The starting design is an 88-residue minibinder against a DUF1871 domain-containing protein from Botrimarina mediterranea. It sits with its first and third helices against a surface of target loops and neighboring helices. All structures and outcomes here are computed, and no affinity has been measured.

Target sequence: MRRVTGPQIEMVRPVLNKWDPIGVSQYVADEYDAYIADVVSLLLDGRSRDEIAAYLYRLGTEQIGLSGDQDRCLAAADKLLALDLPTEEY

Starting design: NEEPKDFVKKVRKLRRVLRRRAKAKDNPDSPPEELQELSEEVVAAFKEIVESYKDNEELKKLFRRIIKRFSKEFHEILRENGLEEYLQ

In silico complex, binder last:
Amino acid sequence: MRRVTGPQIEMVRPVLNKWDPIGVSQYVADEYDAYIADVVSLLLDGRSRDEIAAYLYRLGTEQIGLSGDQDRCLAAADKLLALDLPTEEY
Amino acid sequence: NEEPKDFVKKVRKLRRVLRRRAKAKDNPDSPPEELQELSEEVVAAFKEIVESYKDNEELKKLFRRIIKRFSKEFHEILRENGLEEYLQ
Repeated sequence: MRRVTGPQIEMVRPVLNKWDPIGVSQYVADEYDAYIADVVSLLLDGRSRDEIAAYLYRLGTEQIGLSGDQDRCLAAADKLLALDLPTEEY
Repeated sequence: NEEPKDFVKKVRKLRRVLRRRAKAKDNPDSPPEELQELSEEVVAAFKEIVESYKDNEELKKLFRRIIKRFSKEFHEILRENGLEEYLQ
């Protein structure tokens, strides 16, 4: 079982808040926290830019209820892949 | 300052009803009246936001920006109910 560490959460959260497909991050900092664990898993599994963007796109359309914005998702995937996530070895 | 946080909570409620409607639309076993009931709930949740913040110009502008990003199905619900002015 993989768990997400505090440092991983704190590195991913700002990227998701900048992605902000709803547009509410200036008022709430935790709107996208429920998705952090999945994002960390994708990054640690070595998923591609396109795979991460596809996850964000599906999240936006299926979970959040938006029309979808592929360029926004690709930009967020680029920023996520640029993170130097601390890893936890078991 | 609780008003923006209350606004975000109401937007979450609207999104939850929209998600329930999307699931019902994709379910071939859903009775036809369920989609109509959920569409009415979507309109009610939408109108609650409009009324609750009618005197707050900042949140009104934000809400109009937010709903433009919502699904095409939501936009059609608004048009079918004479609410398309909010999409301008």

From helix 1, the binder's Pro4 and Val8 rest against the target loop carrying Val24, Tyr27 and Val28, while Arg12, Arg15 and Arg19 reach target Asp30, Glu31, Gln63 and Ile64. From helix 3, Glu58, Leu59 and Leu62 surround target Tyr27, and Ile66 meets target Ile22. Binder residues 69 to 71 run alongside target Gly65, Leu66 and Ser67. Each mutant is built on the working design, the best one so far.

First comes E58R, which replaces a glutamate hydrogen-bonded to target Tyr27. It is predicted to hurt binding badly. The arginine still hydrogen-bonds to Tyr27 and lies against it, but binder Leu59 loses that tyrosine and Arg15 loses target Ile64. The longer, oppositely charged side chain may unsettle how the helices sit.

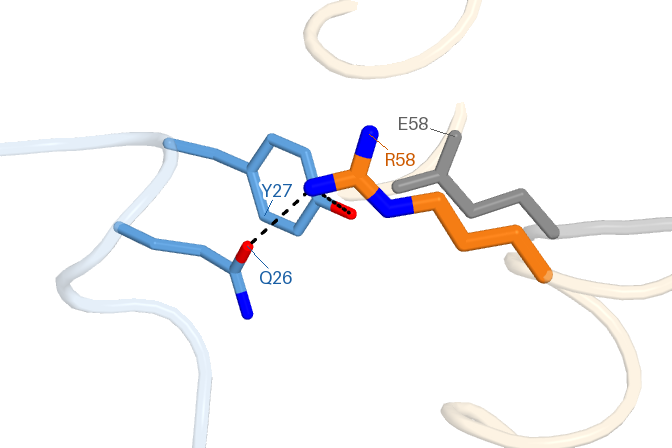
E58R beside target Gln26 and Tyr27, with the old side chain gray, the new one orange and target residues blue. These views use one predicted model apiece and draw its polar contacts as dashes; the text follows the consensus of the predictions, so the two can differ.

R12N/R15A/E58Q/R69W changes residues that contact target Asp30, Glu31, Ile22, Ile64 and Tyr27, along with the backbone at Asp20, Pro21 and Ser67. Applied to the working design, it strongly disfavors predicted binding. No reliable bound structure emerges. Removing the salt bridges from helix 1 is a plausible cause, though the changes cannot be separated.

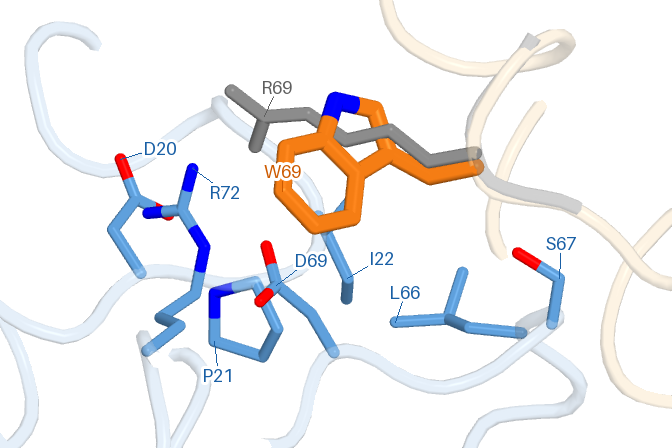
R69W, overlaid on the working design's pose, near target Asp20, Pro21, Ser67 and Arg72.

R12Q/R15L/E58K/L59F replaces the arginines paired with target Asp30 and Glu31, plus Glu58 and Leu59 beside target Tyr27. The prediction is for looser binding than the working design. Gln12 hydrogen-bonds to Glu31, Leu15 only grazes target Ile22 and Ile64, and Lys58 and Phe59 make no lasting contact. Binder Arg19 also loses target Gln63. Weaker charge pairing and a thinner hold on Tyr27 may both contribute.

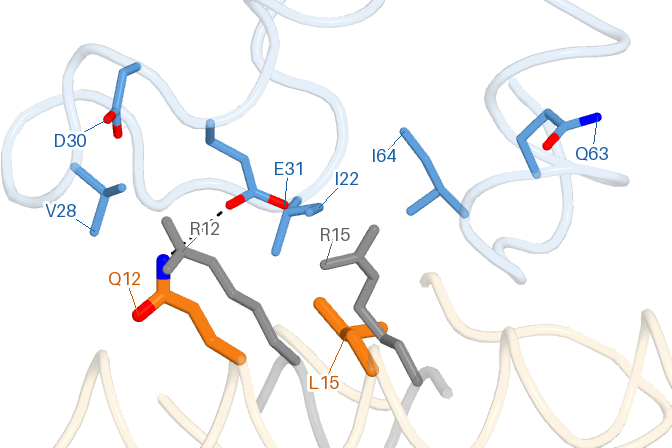
R15L and R12Q with target Ile22, Asp30, Glu31 and Ile64.

A22R changes a helix 1 alanine that has no consistent contact with the target. Under this mutant, the modelled interaction is favored. Arg22 hydrogen-bonds to the backbone of target Thr61, and binder Arg19 shifts its bond to the backbone of target Gln63. Arginine's reach probably extends the interface to a carbonyl that alanine cannot engage. This becomes the working design.

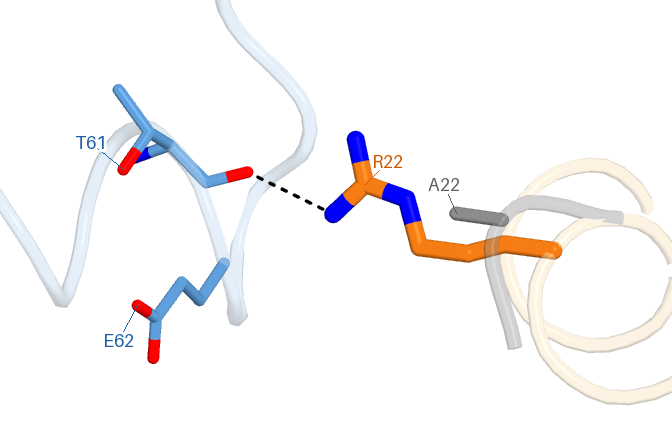
A22R with target Thr61 and Glu62.

R15Q/R19W/L62A/R69M alters Arg15, which touches target Ile22, Glu31 and Ile64; Arg19, bonded to target Gln63; Leu62, against target Tyr27; and Arg69, bonded to target Pro21 and Ser67. When it is introduced, predicted binding declines sharply. The binder cannot be placed with confidence, perhaps because polar and hydrophobic contacts are disturbed on both helices at once.

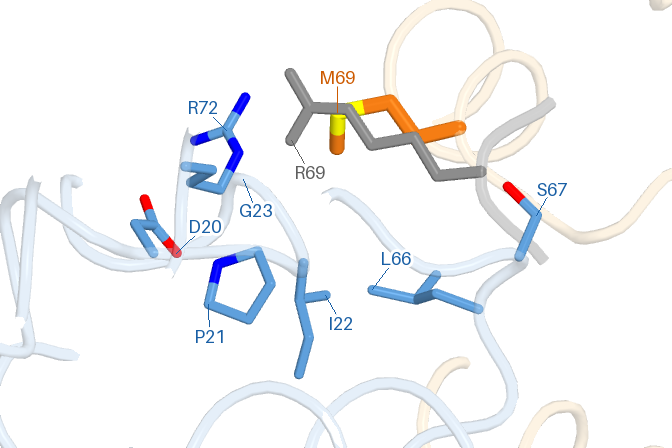
R69M near target Asp20, Pro21, Ser67 and Arg72.

Next is P4V/R12H/R69L/F70H. Pro4 rests against target Tyr27, Arg12 pairs with target Asp30 and Glu31, Arg69 bonds to target Pro21 and Ser67, and Phe70 covers target Leu66. The mutant is expected to hurt binding greatly, and its placement is uncertain. Histidine is usually uncharged and more polar than phenylalanine, so it may be a poor substitute at both 12 and 70.

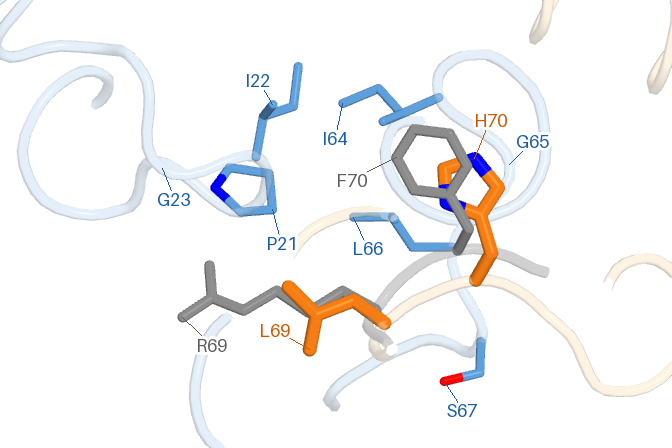
R69L and F70H near target Pro21, Gly65, Leu66 and Ser67.

P4M/R20D/N27S/R69K changes Pro4, beside target Tyr27, and Arg69, beside target Pro21 and Ser67. Binder Arg20 and Asn27 have no regular target partner. Applied to the working design, the set heavily disfavors computed binding. With no trustworthy complex to inspect, contacts offer no explanation.

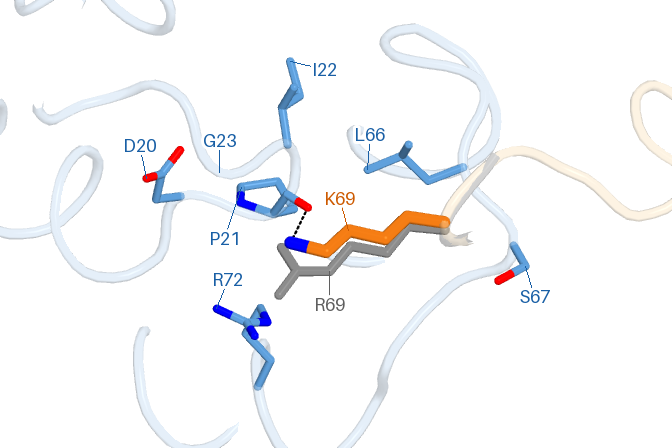
R69K near target Asp20, Pro21, Ser67 and Arg72.

R69K alone replaces the arginine that bonds to target Pro21 and Ser67 and sits near the like charge of target Arg72. Its predicted binding is about the same as the working design's. Lysine keeps these interactions, and those with Ser67 use the binder's main chain anyway. R69K by itself therefore seems not to explain the previous result. The working design keeps Arg69.

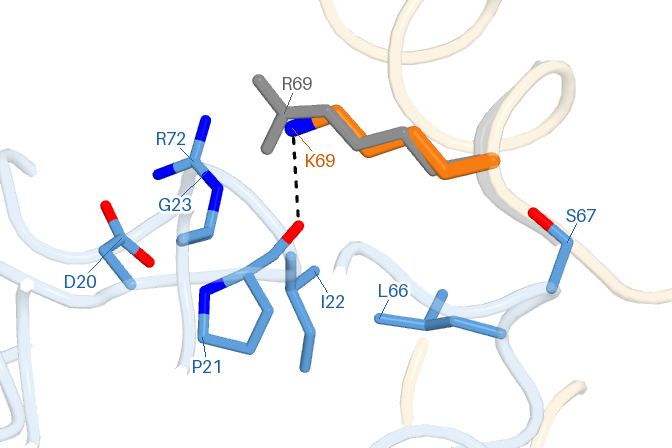
R69K with target Pro21, Gly23, Ser67 and Arg72.

P4L/K5R/R22A/F70L changes Pro4 against target Tyr27, Lys5 at the fringe of target Tyr27 and Val28, Arg22 bonded to target Thr61, and Phe70 against target Leu66. Under this mutant, the predicted interaction is strongly disfavored, and no dependable binding mode appears. R22A undoes the earlier gain and leucine may cover Leu66 less well, but neither effect is isolated.

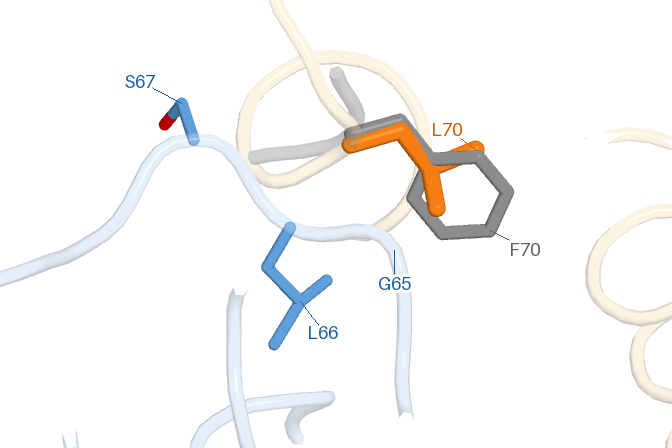
F70L near target Gly65, Leu66 and Ser67.

In K47E/L62F/R79K/L83F, only Leu62 is at the interface, against target Tyr27. When these changes are introduced, modelled binding declines steeply. Phe62 spreads over target Gly23, Val24 and Tyr27, while the other new residues stay off the target. Broader contact evidently need not mean a better fit: the ring may crowd the loop, or the other changes may disturb the binder's fold.

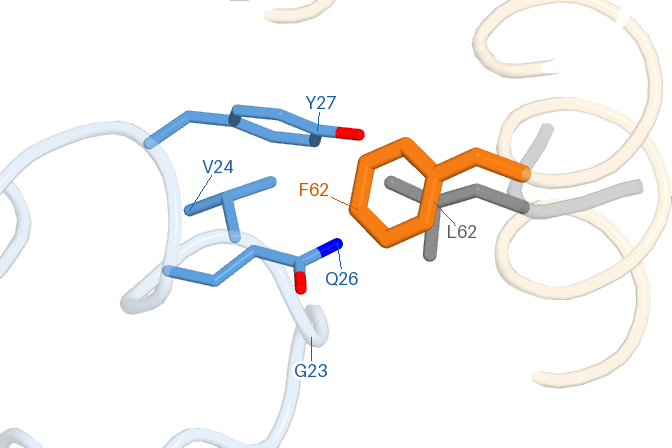
L62F with target Gly23, Val24, Gln26 and Tyr27.

Now consider F63W, at a helix 3 phenylalanine with no sustained target contact. It is predicted to hurt binding severely. Trp63 also stays clear of the target, yet binder Glu58 loses its hydrogen bond to target Tyr27. The larger ring may act indirectly by disturbing the packing of helix 3.

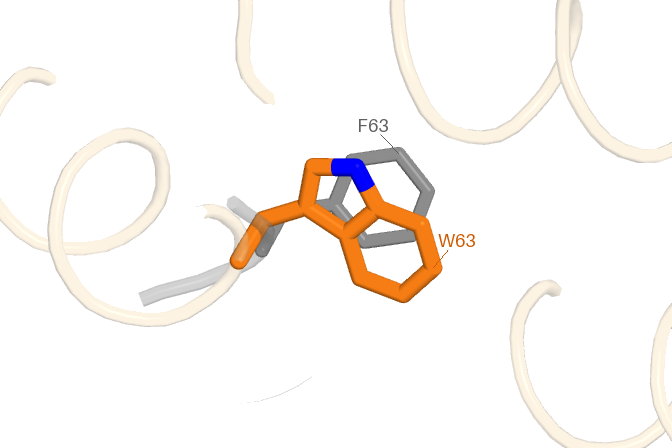
F63W, with no target residue close enough to draw.

R15N/R19M/E58Q/R69I replaces charged residues whose hydrogen bonds reach target Ile64, Gln63, Tyr27, Pro21 and Ser67. Applied to the working design, it disfavors predicted binding by a wide margin. The model finds no convincing placement. Methionine and isoleucine cannot donate side-chain hydrogen bonds, and Asn15 cannot form a salt bridge with target Glu31, so several losses may add up.

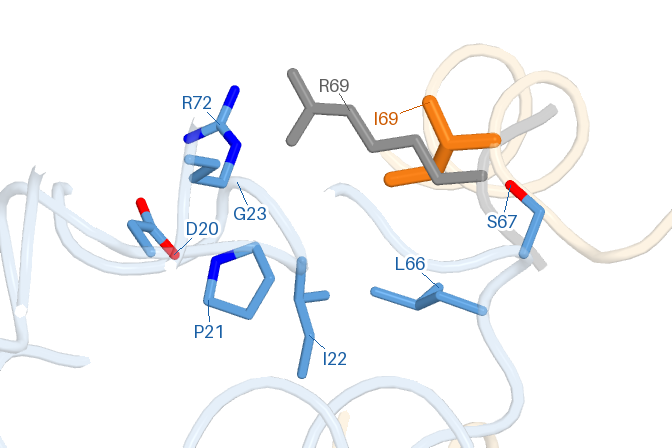
R69I near target Asp20, Pro21, Ser67 and Arg72.

V8L enlarges the valine nestled against target Val24 and Val28. The prediction is for looser binding than the working design. Leu8 keeps those neighbors and adds target Tyr27, while binder Ile66 and Arg69 pick up target Val24 and Ile22, respectively. However, binder Arg12 loses target Asp30, Arg15 loses Ile22, and Leu59 loses Tyr27. The extra bulk probably nudges the helices out of position.

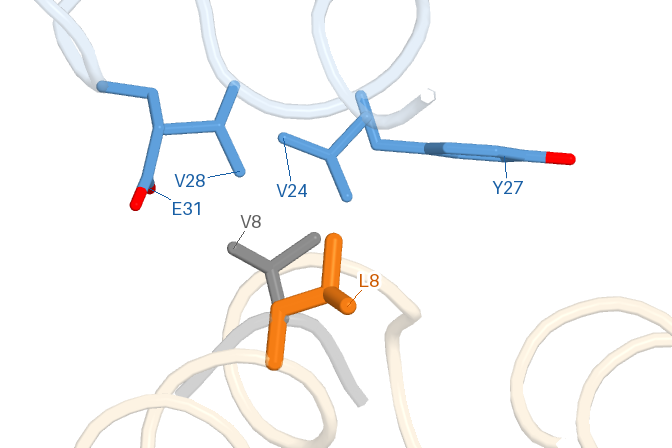
V8L with target Val24, Tyr27, Val28 and Glu31.

I66Y changes the helix 3 isoleucine that meets target Ile22. Under this mutant, the computed interaction is heavily disfavored, with no well-defined complex. A long aromatic side chain with a polar tip probably does not fit this close hydrophobic contact.

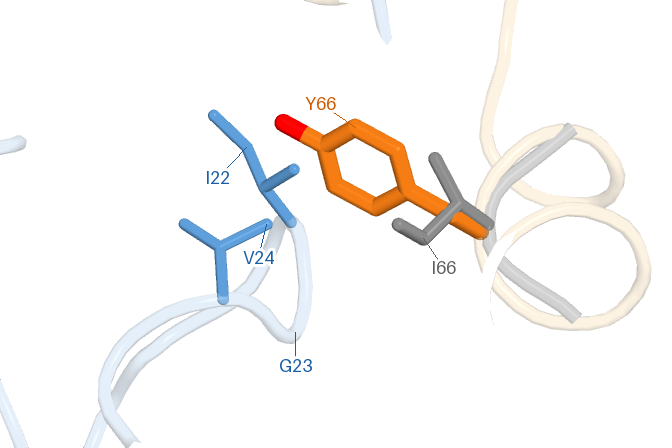
I66Y, overlaid on the working design's pose, near target Ile22, Gly23 and Val24.

K5R/R15L/R20D/K23R lies entirely in helix 1. Lys5 brushes target Tyr27 and Val28, Arg15 contacts target Ile22, Glu31 and Ile64, and Arg20 and Lys23 have no fixed target partner. When the set is introduced, predicted binding improves greatly, and it becomes the working design.

The binder shifts on the target. Arg5 lies against target Val28 and forms a salt bridge with Asp30, while Leu15 settles against target Ile64, Gly65 and Leu66. Arg23 skims target Glu62, and Asp20 stays off the interface. Binder Arg12 gives up Asp30, keeps Glu31 and gains target Ile22 and Tyr35. Val8 gains Glu31, while Pro4 and Leu59 ease away from Tyr27.

Leucine plausibly suits this hydrophobic patch while Arg5 takes over the pairing with Asp30. Still, K5R, R15L and R20D each appear in an earlier mutant that fared worse, so their value may depend on context, and no single change can take the credit.

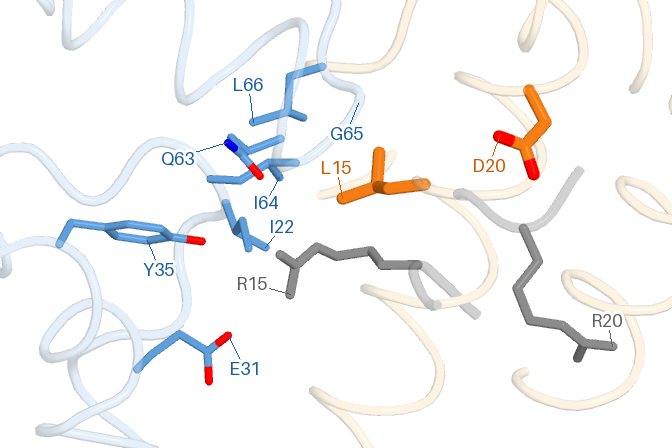
R15L and R20D with target Ile22, Glu31, Ile64, Gly65 and Leu66.

H75L changes a helix 4 histidine that holds no contact with the target. It is predicted to hurt binding substantially. Leu75 makes no contact either. Binder Ile66 gains target Val24, but Arg5 loses Val28, Val8 loses Glu31, and Phe70 loses Leu66. The effect looks indirect, and the contacts do not reveal its origin.

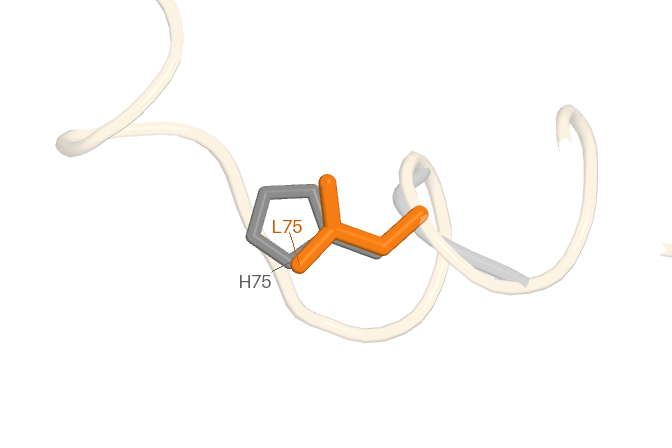
H75L, with no target residue near enough to show.

P4M/R22A/Q36R/R69K alters Pro4, now only skimming target Tyr27 and Val28; Arg22, bonded to target Thr61; Gln36, off the interface; and Arg69, bonded to the backbone of target Asp20 and Pro21. Applied to the working design, it strongly disfavors predicted binding. Met4 reaches Tyr27, but Ala22 and Arg36 make no stable contact and Lys69 touches the target only lightly. Binder Glu58 loses Tyr27 and Val8 loses Val28. The missing backbone bonds probably contribute, even though R69K alone is neutral in the earlier pose.

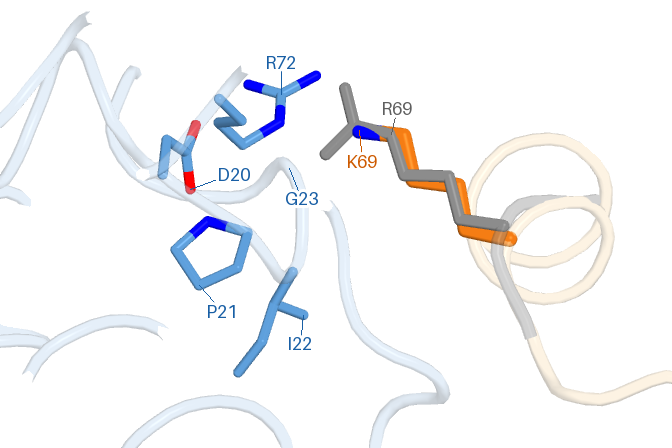
R69K with target Asp20, Pro21, Gly23 and Arg72.

The best design overall carries K5R/R15L/R20D/A22R/K23R. Its interface is modelled with confidence, and it is predicted to bind far better than the starting design.

Final design: NEEPRDFVKKVRKLLRVLRDRRRAKDNPDSPPEELQELSEEVVAAFKEIVESYKDNEELKKLFRRIIKRFSKEFHEILRENGLEEYLQ

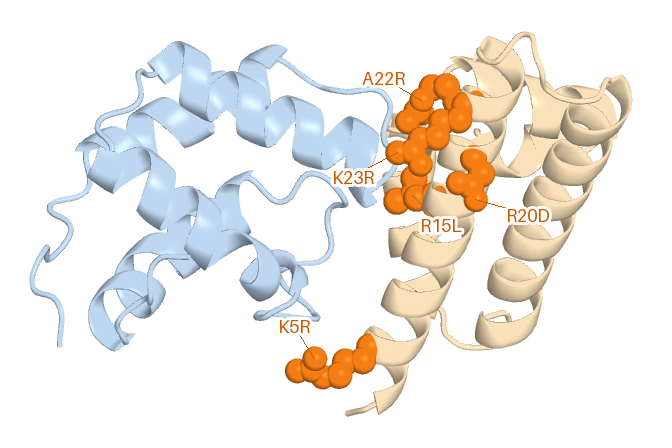
The final complex, with the target pale blue, the binder pale orange and side chains that differ from the start as orange spheres.

For this target, the predictions favor a hydrophobic center flanked by long, positively charged side chains. Binder Val8 fits target Val24 and Val28, Ile66 meets Ile22, and Leu15 and Phe70 cover the Ile64 to Leu66 stretch. Binder Glu58 and Leu62 hold target Tyr27. Around them, Arg5 and Arg12 pair with target Asp30 and Glu31, while Arg19, Arg22 and Arg69 bond to the target backbone at Glu62, Thr61 and Asp20/Pro21, respectively. The support is most direct for Val8, Arg22, Glu58 and Ile66, where single changes isolate the effect.

The predictions argue against extra bulk at binder positions 8 and 66, and possibly 62, against reversing the charge at 58, and against removing several polar anchors together. They also favor keeping Phe63 and His75, which seem to support the interface without being part of it.